Side-chain replacements in an antibody against a Trametes GON domain protein

A tryptophan on a strand of the target, a GON domain-containing protein from Trametes, lies between a glycine-tyrosine loop and a helix rich in polar side chains. An antibody Fv covers this site with its heavy chain (HC) and light chain (LC). Every structure and binding effect described here is predicted by computer rather than measured.

Target: MQFNFASFAVAAVAAAYALPTALATACYSAGGCQQCETETSMYDARQSFCGSNDWQGSTSVGWGYGRVTLDGSFATSQECFDGFNSIIQTCYGSKDGGIYTYEYNGHNARLDVDFCDCE

Starting antibody: VH: QVQLVQSGAEVKKPGASVKVSCKASGYTFTNFSIHWVRQAPGQGLEWMGYILILEGRTKYAQNFQDRVTMTRDTSISTAYMELSRLRSDDTAVYYCARRAGLSLPHGTFAYWGQGTTVTVSS VL: DIVMSQSPSSLSASVGDRVTITCKSSQSLYFRFQKKNALAWYQQKPGKSPKLLIYWASTRASGVPDRFSGSGSGTDFTLTISSLQPEDFATYYCQQSVDWATFGQGTKLEIK

Modelled complex:
Amino acid sequence: MQFNFASFAVAAVAAAYALPTALATACYSAGGCQQCETETSMYDARQSFCGSNDWQGSTSVGWGYGRVTLDGSFATSQECFDGFNSIIQTCYGSKDGGIYTYEYNGHNARLDVDFCDCE
Amino acid sequence: QVQLVQSGAEVKKPGASVKVSCKASGYTFTNFSIHWVRQAPGQGLEWMGYILILEGRTKYAQNFQDRVTMTRDTSISTAYMELSRLRSDDTAVYYCARRAGLSLPHGTFAYWGQGTTVTVSS
Amino acid sequence: DIVMSQSPSSLSASVGDRVTITCKSSQSLYFRFQKKNALAWYQQKPGKSPKLLIYWASTRASGVPDRFSGSGSGTDFTLTISSLQPEDFATYYCQQSVDWATFGQGTKLEIK
Repeated sequence: MQFNFASFAVAAVAAAYALPTALATACYSAGGCQQCETETSMYDARQSFCGSNDWQGSTSVGWGYGRVTLDGSFATSQECFDGFNSIIQTCYGSKDGGIYTYEYNGHNARLDVDFCDCE
Repeated sequence: QVQLVQSGAEVKKPGASVKVSCKASGYTFTNFSIHWVRQAPGQGLEWMGYILILEGRTKYAQNFQDRVTMTRDTSISTAYMELSRLRSDDTAVYYCARRAGLSLPHGTFAYWGQGTTVTVSS
Repeated sequence: DIVMSQSPSSLSASVGDRVTITCKSSQSLYFRFQKKNALAWYQQKPGKSPKLLIYWASTRASGVPDRFSGSGSGTDFTLTISSLQPEDFATYYCQQSVDWATFGQGTKLEIK
């Protein structure tokens, strides 16, 4: 199995995106937050979202006080788990949510995870 | 078809521990948490806590925080609840439960085990 | 902790009666994004596991007869059985699912 130069060119562009891994996950604060889900609850949301078919296309699903919104799709469920994990690990505790951007193998995804019931 | 099948009845002395099992079938075990709820004779339902199966993360009700341990073995699709330092008022039926689905409220239980009677007597 | 209070604690009724059971929570169960209240109702018969009847305060679970209905919002909720059948004599529990789970103390519905 050999890489062709076109595949390497695409991989090189993807590698440039991969170099700023912190830019793949961006945390945000929101105003008017009333209540937040616990960290454990947000991992349960990840199981529900990435362990179902929800990662295969654009959707928006409520989860207690939080919300999970996907624009686009992931290539596999594991990449959904990885993105969701990155948001919780990077943003939970310091911010009210996070956005994970992903591009791989012809798939584009923007995963937005809100931990809290905010305006 | 989702099923939760629990281990059989237990009789224990005060100060002992009990470990109740809950074998899941009919779904991907790692995709859902397992909750534990008990019911003393003639009493209501009391939520004890839950385990997130994939990582083994737990959250326990405050009343049980220092006496309960919830674990799982994913190779046999089985969740466990262990309650230590048993007292006579721990006599109850212990249920495992799973929430209904992915778009429903996260603490709403559609699937229940048959219950395990634990009797604590001197 | 969210405290759930049911009333009455017991109730006697005849087949064909309309009955109501109320449930109060110590804080709002409303989720602004879902625009729904995280309140469930369960039925339990002696020696059996609880059975989910209602979730989201007013949505019947699959296979639950039309005579069961739920209503209410915020902190005040009601389960109504419009025409009691013999199989409806049981204990009923409300449950908040905002912060995982707290159950009401139960309402025993007995045959008159």

Numbering is sequential along each chain. Each step is compared with the parent sequence, the best design up to that point.

1. Replacing LC glutamine 34 with aspartate sends computed binding far down. The glutamine lies against target Gly62 and hydrogen-bonds to the backbone of Gly64, whereas the variant has no reliably predicted bound position. Aspartate is shorter, charged and lacks an amide donor, so it probably cannot keep that bond.

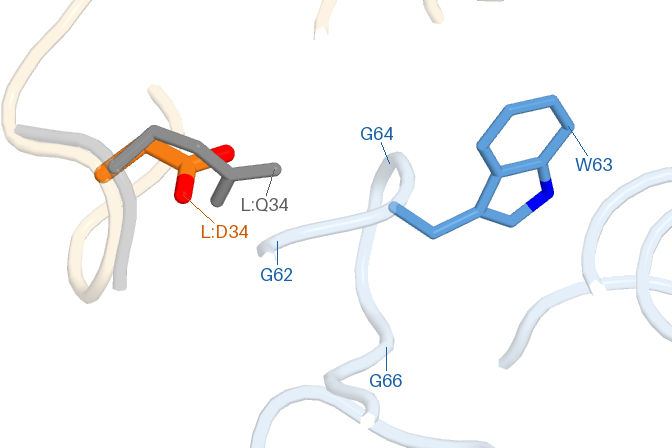
LC glutamine 34 (gray) to aspartate (orange), overlaid on the parent pose, with target Gly62, Trp63 and Gly64 in blue. Dashes in these pictures mark polar contacts in a single prediction; the text goes by what most predictions agree on, which may be fewer bonds.

2. HC leucine 52 to histidine lowers computed binding sharply. Leucine rests on Tyr43 and Asp44 of the target helix, and with histidine the antibody's placement becomes uncertain. A flat, polar ring may fit poorly where an aliphatic chain sat.

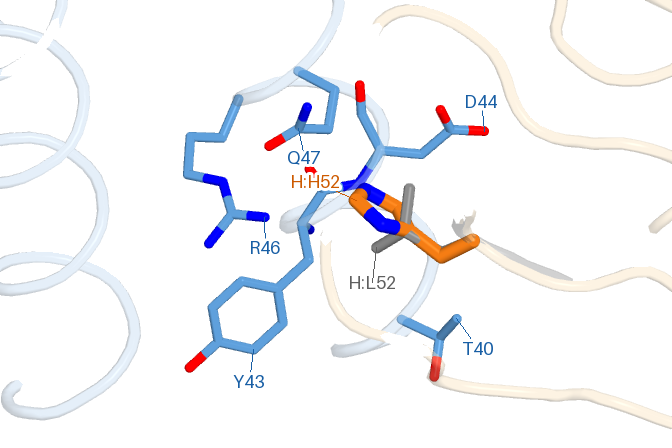
HC leucine 52 to histidine, overlaid on the parent pose near target Tyr43 and Asp44.

3. With HC arginine 99 to histidine and LC phenylalanine 31 to leucine, computed binding goes up, and both carry forward. Histidine still touches target Trp63 but loses arginine's salt bridge to Asp44 and hydrogen bond to Ser48. Leucine covers target Gly64 and Tyr65 as phenylalanine did. HC Leu102 and LC Trp100 now also reach Trp63, which may offset the lost bonds, but neither replacement can be credited alone.

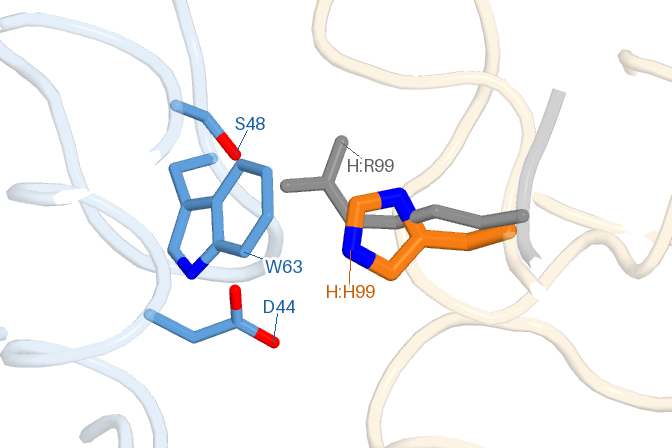
HC arginine 99 to histidine, with target Asp44, Ser48 and Trp63.

4. HC histidine 99 to arginine, paired with LC tryptophan 100 to proline, raises computed binding and gives a new parent sequence. Arginine regains the salt bridge to target Asp44 while staying against Trp63. Proline gives up tryptophan's contacts with target Ser41, Asp44 and Trp63, while HC Arg57 and Lys59 settle onto target Thr40. The gain could reflect the restored charge pair, a reshaped LC loop, or both.

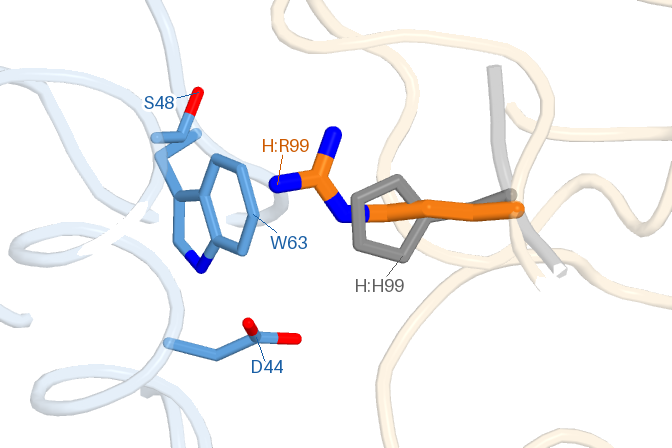
HC histidine 99 to arginine, with target Asp44, Ser48 and Trp63.

5. LC aspartate 99 to asparagine leaves computed binding about level, so aspartate stays. The replacement removes a negative charge near target Glu37, but also a hydrogen bond to Thr38. Elsewhere, LC gains contacts with the target loop while HC loses some with the helix. These effects may cancel.

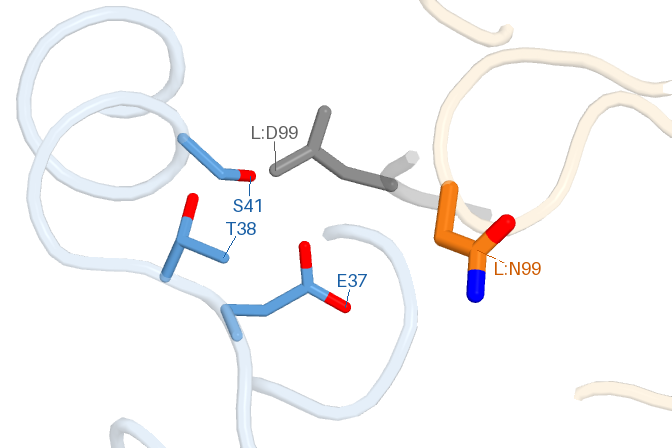
LC aspartate 99 to asparagine, with target Glu37, Thr38 and Ser41.

6. On changing HC serine 33 to lysine, computed binding goes down steeply. Serine hydrogen-bonds to target Asp44. Although lysine could in principle pair with that acid, no dependable complex emerges, suggesting that the space is too tight for a long side chain.

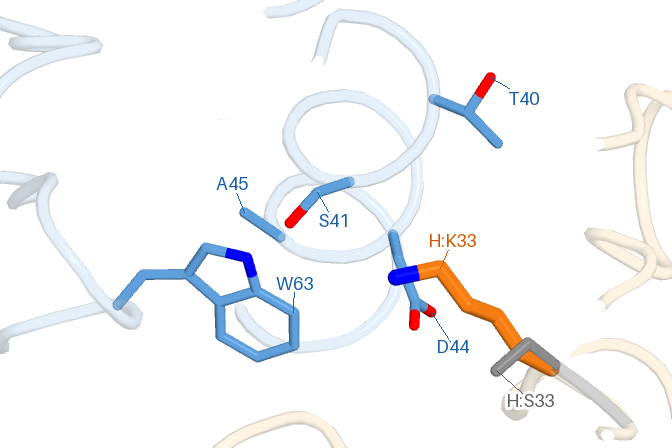
HC serine 33 to lysine, overlaid on the parent pose near target Ser41, Asp44 and Trp63.

7. Together, HC serine 33 to tyrosine and HC leucine 54 to glutamine bring computed binding far down. In the parent sequence, serine bonds to target Asp44 and leucine leans on Gln47; the variant cannot be placed with confidence. Crowding at position 33 would agree with step 6, though the glutamine may contribute.

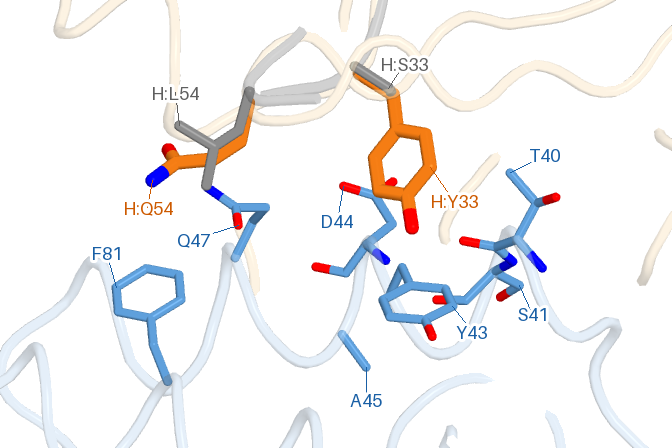
HC serine 33 to tyrosine and leucine 54 to glutamine, overlaid on the parent pose near target Asp44, Gln47 and Phe81.

8. HC leucine 52 to methionine with HC leucine 54 to tryptophan takes computed binding down, so both leucines stay. Methionine keeps target Tyr43 and Asp44 but trades Thr40 for Gln47, and HC Lys59 also leaves Thr40. Tryptophan touches only Gln47, as leucine did. The larger pair seems to fit the helix less well, with each one's share unknown.

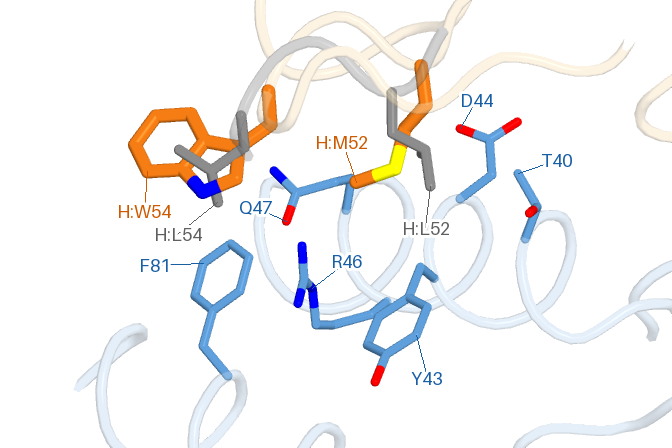
HC leucine 52 to methionine and leucine 54 to tryptophan, with target Thr40, Tyr43, Asp44 and Gln47.

9. After LC valine 98 to methionine, computed binding goes up, and the replacement is kept. Valine touches only target Tyr65, while methionine reaches Gly64 too. Glycine leaves its backbone exposed, and a longer, flexible nonpolar chain plausibly covers it better. Meanwhile, HC Leu54 gains target Phe81 and HC Arg57 leaves Thr40.

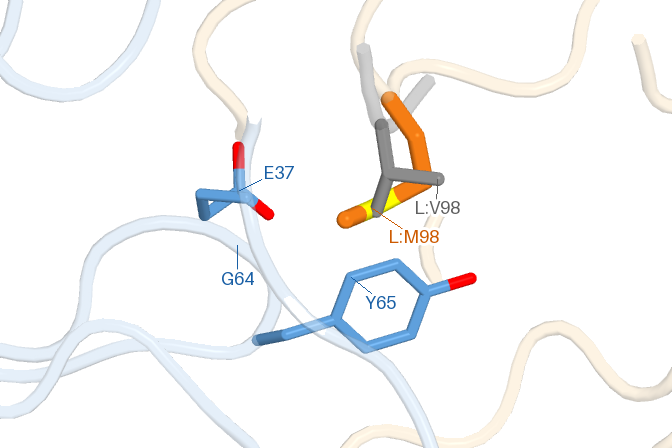
LC valine 98 to methionine, with target Glu37, Gly64 and Tyr65.

10. LC proline 100 to tryptophan causes a large fall in computed binding. Proline has no lasting target contact and the variant has no reliable placement, so contacts do not explain this. Because tryptophan was accommodated in earlier designs, its cost probably depends on its surroundings, perhaps on LC Met98.

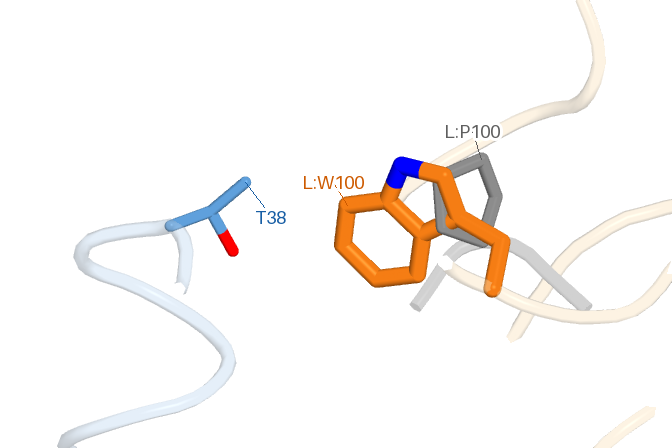
LC proline 100 to tryptophan, with target Thr38.

11. Combining LC phenylalanine 33 to tryptophan with LC methionine 98 to valine barely moves computed binding, and the parent sequence stands. Tryptophan extends phenylalanine's contacts with target Gly62 and Arg67 to Ser60 and Val61, while valine loses Gly64. Given step 9, the broader ring may be making up for the shorter chain.

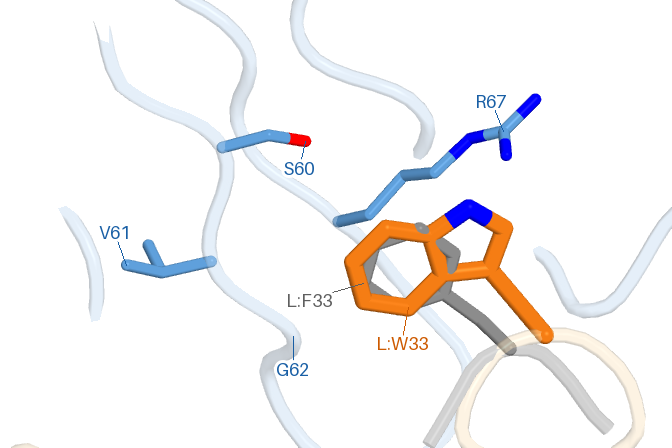
LC phenylalanine 33 to tryptophan, with target Ser60, Val61, Gly62 and Arg67.

12. LC arginine 32 to tyrosine drives computed binding far down. Arginine forms salt bridges with target Asp117 and Glu119 and hydrogen bonds to the backbones of Gly32 and Asp117. The variant's docking is uncertain, probably because a neutral ring cannot sustain this network at the target's acidic tail.

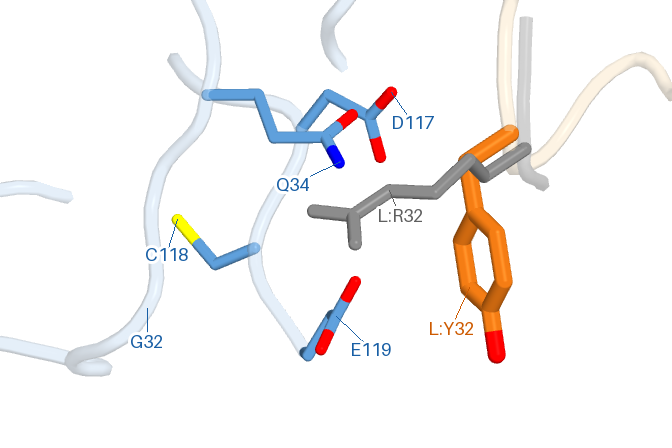
LC arginine 32 to tyrosine, with target Gly32, Asp117 and Glu119.

13. With LC leucine 31 to asparagine, computed binding drops steeply. Leucine, like phenylalanine before it, lies on target Gly64 and Tyr65. Asparagine is close to leucine in size yet yields no trustworthy complex, which points to a need for nonpolar surface here.

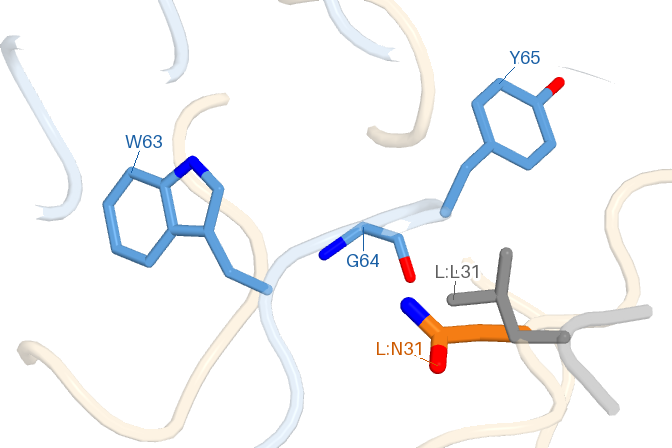
LC leucine 31 to asparagine, overlaid on the parent pose near target Trp63, Gly64 and Tyr65.

14. Changing LC methionine 98 to lysine makes computed binding go down sharply. Methionine covers target Gly64 and Tyr65, whereas the lysine variant finds no settled position. Despite nearby target Glu37, burying a charge on this patch probably costs more than it returns.

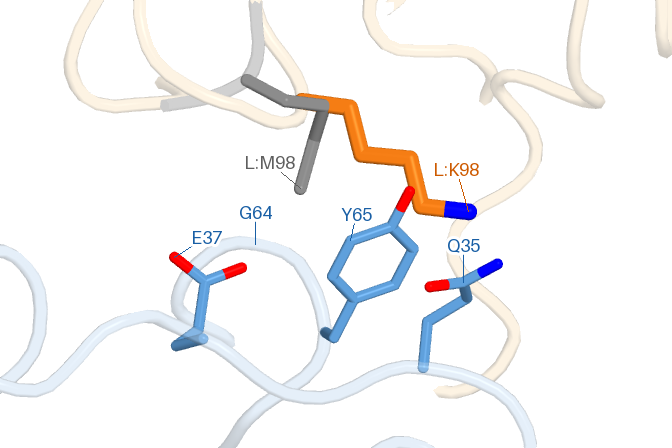
LC methionine 98 to lysine, overlaid on the parent pose near target Glu37, Gly64 and Tyr65.

15. LC phenylalanine 33 to arginine, alongside LC methionine 98 to valine, pulls computed binding far down. No convincing complex is predicted, although valine allowed one with either phenylalanine or tryptophan at 33. That implicates arginine, which would put a positive charge where the ring lay against target Arg67.

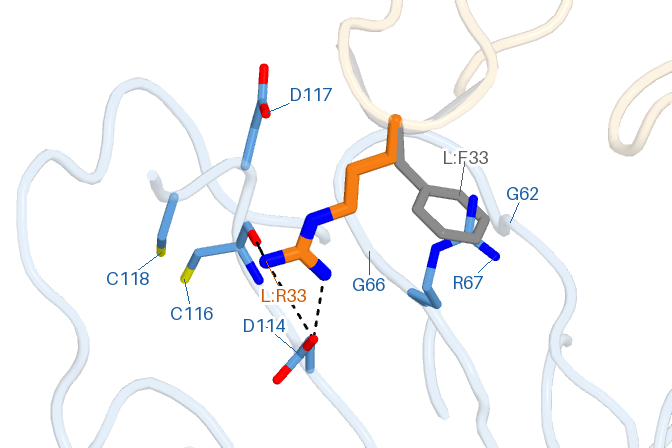
LC phenylalanine 33 to arginine, with target Gly62, Arg67 and Asp117.

16. For HC arginine 99 to tyrosine plus LC leucine 31 to methionine, computed binding is much lower. Arginine engages target Asp44, Ser48 and Trp63, and leucine covers Gly64 and Tyr65; the variant's contacts are too uncertain to read. Histidine was tolerated without the salt bridge, so tyrosine's bulk is a plausible cause, but methionine cannot be excluded.

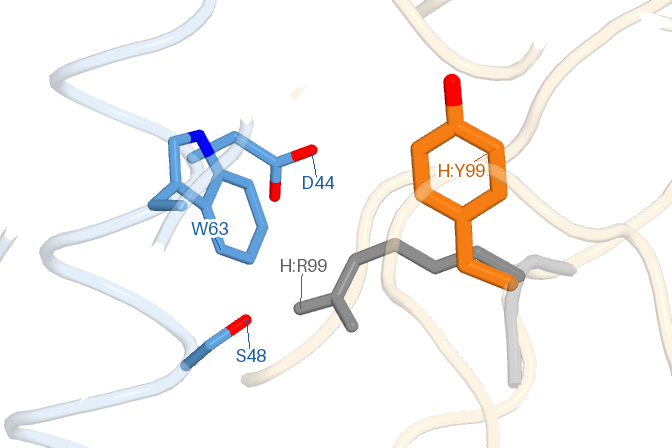
HC arginine 99 to tyrosine, overlaid on the parent pose near target Asp44, Ser48 and Trp63.

17. LC aspartate 99 to isoleucine sends computed binding up and is kept. Aspartate bonds to target Thr38 and touches Ser41, while isoleucine makes no stable target contact. HC His106 regains target Gly64, but HC Arg99 loses its salt bridge and HC Tyr50 a hydrogen bond. These contacts do not explain the gain. Since asparagine made little difference, loop shape or internal packing may matter more than removing the charge.

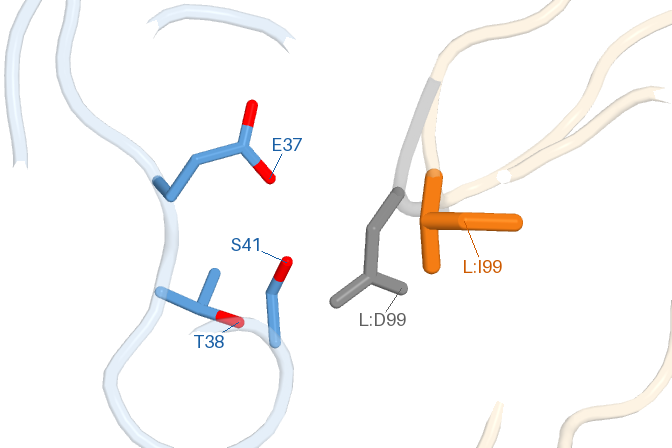
LC aspartate 99 to isoleucine, with target Glu37, Thr38 and Ser41.

The best design comes from step 17, with computed binding far above the start and a confidently predicted interface. It carries four LC replacements: phenylalanine 31 to leucine, valine 98 to methionine, aspartate 99 to isoleucine and tryptophan 100 to proline.

Final antibody: VH: QVQLVQSGAEVKKPGASVKVSCKASGYTFTNFSIHWVRQAPGQGLEWMGYILILEGRTKYAQNFQDRVTMTRDTSISTAYMELSRLRSDDTAVYYCARRAGLSLPHGTFAYWGQGTTVTVSS VL: DIVMSQSPSSLSASVGDRVTITCKSSQSLYLRFQKKNALAWYQQKPGKSPKLLIYWASTRASGVPDRFSGSGSGTDFTLTISSLQPEDFATYYCQQSMIPATFGQGTKLEIK

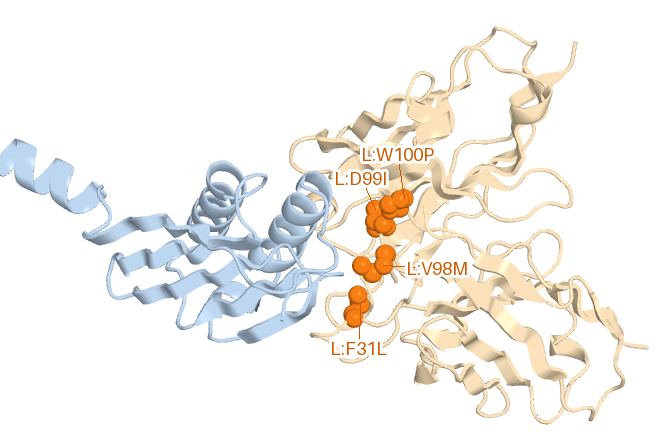
The final complex, with the target pale blue, the antibody pale orange and side chains that differ from the start as orange spheres.

Along the target helix, the predictions favor a small hydrogen-bonding residue at HC 33, facing Asp44, and leucines at HC 52 and 54, against Tyr43 and Gln47. Target Trp63 is surrounded by HC Arg99, Leu102 and His106, and the arginine's salt bridge appears dispensable.

Over target Gly64 and Tyr65, they favor nonpolar side chains, leucine at LC 31 and methionine at LC 98, with LC Gln34 bonding to the backbone. LC 33 suits an aromatic ring beside target Arg67, and LC 32 an arginine for the acidic tail. Isoleucine and proline are preferred at LC 99 and 100, although neither steadily touches the target.

The predictions argue against bulk at HC 33, histidine at HC 52, polar or charged groups at LC 31 and 98, a positive charge at LC 33, aspartate at LC 34, and giving up LC Arg32.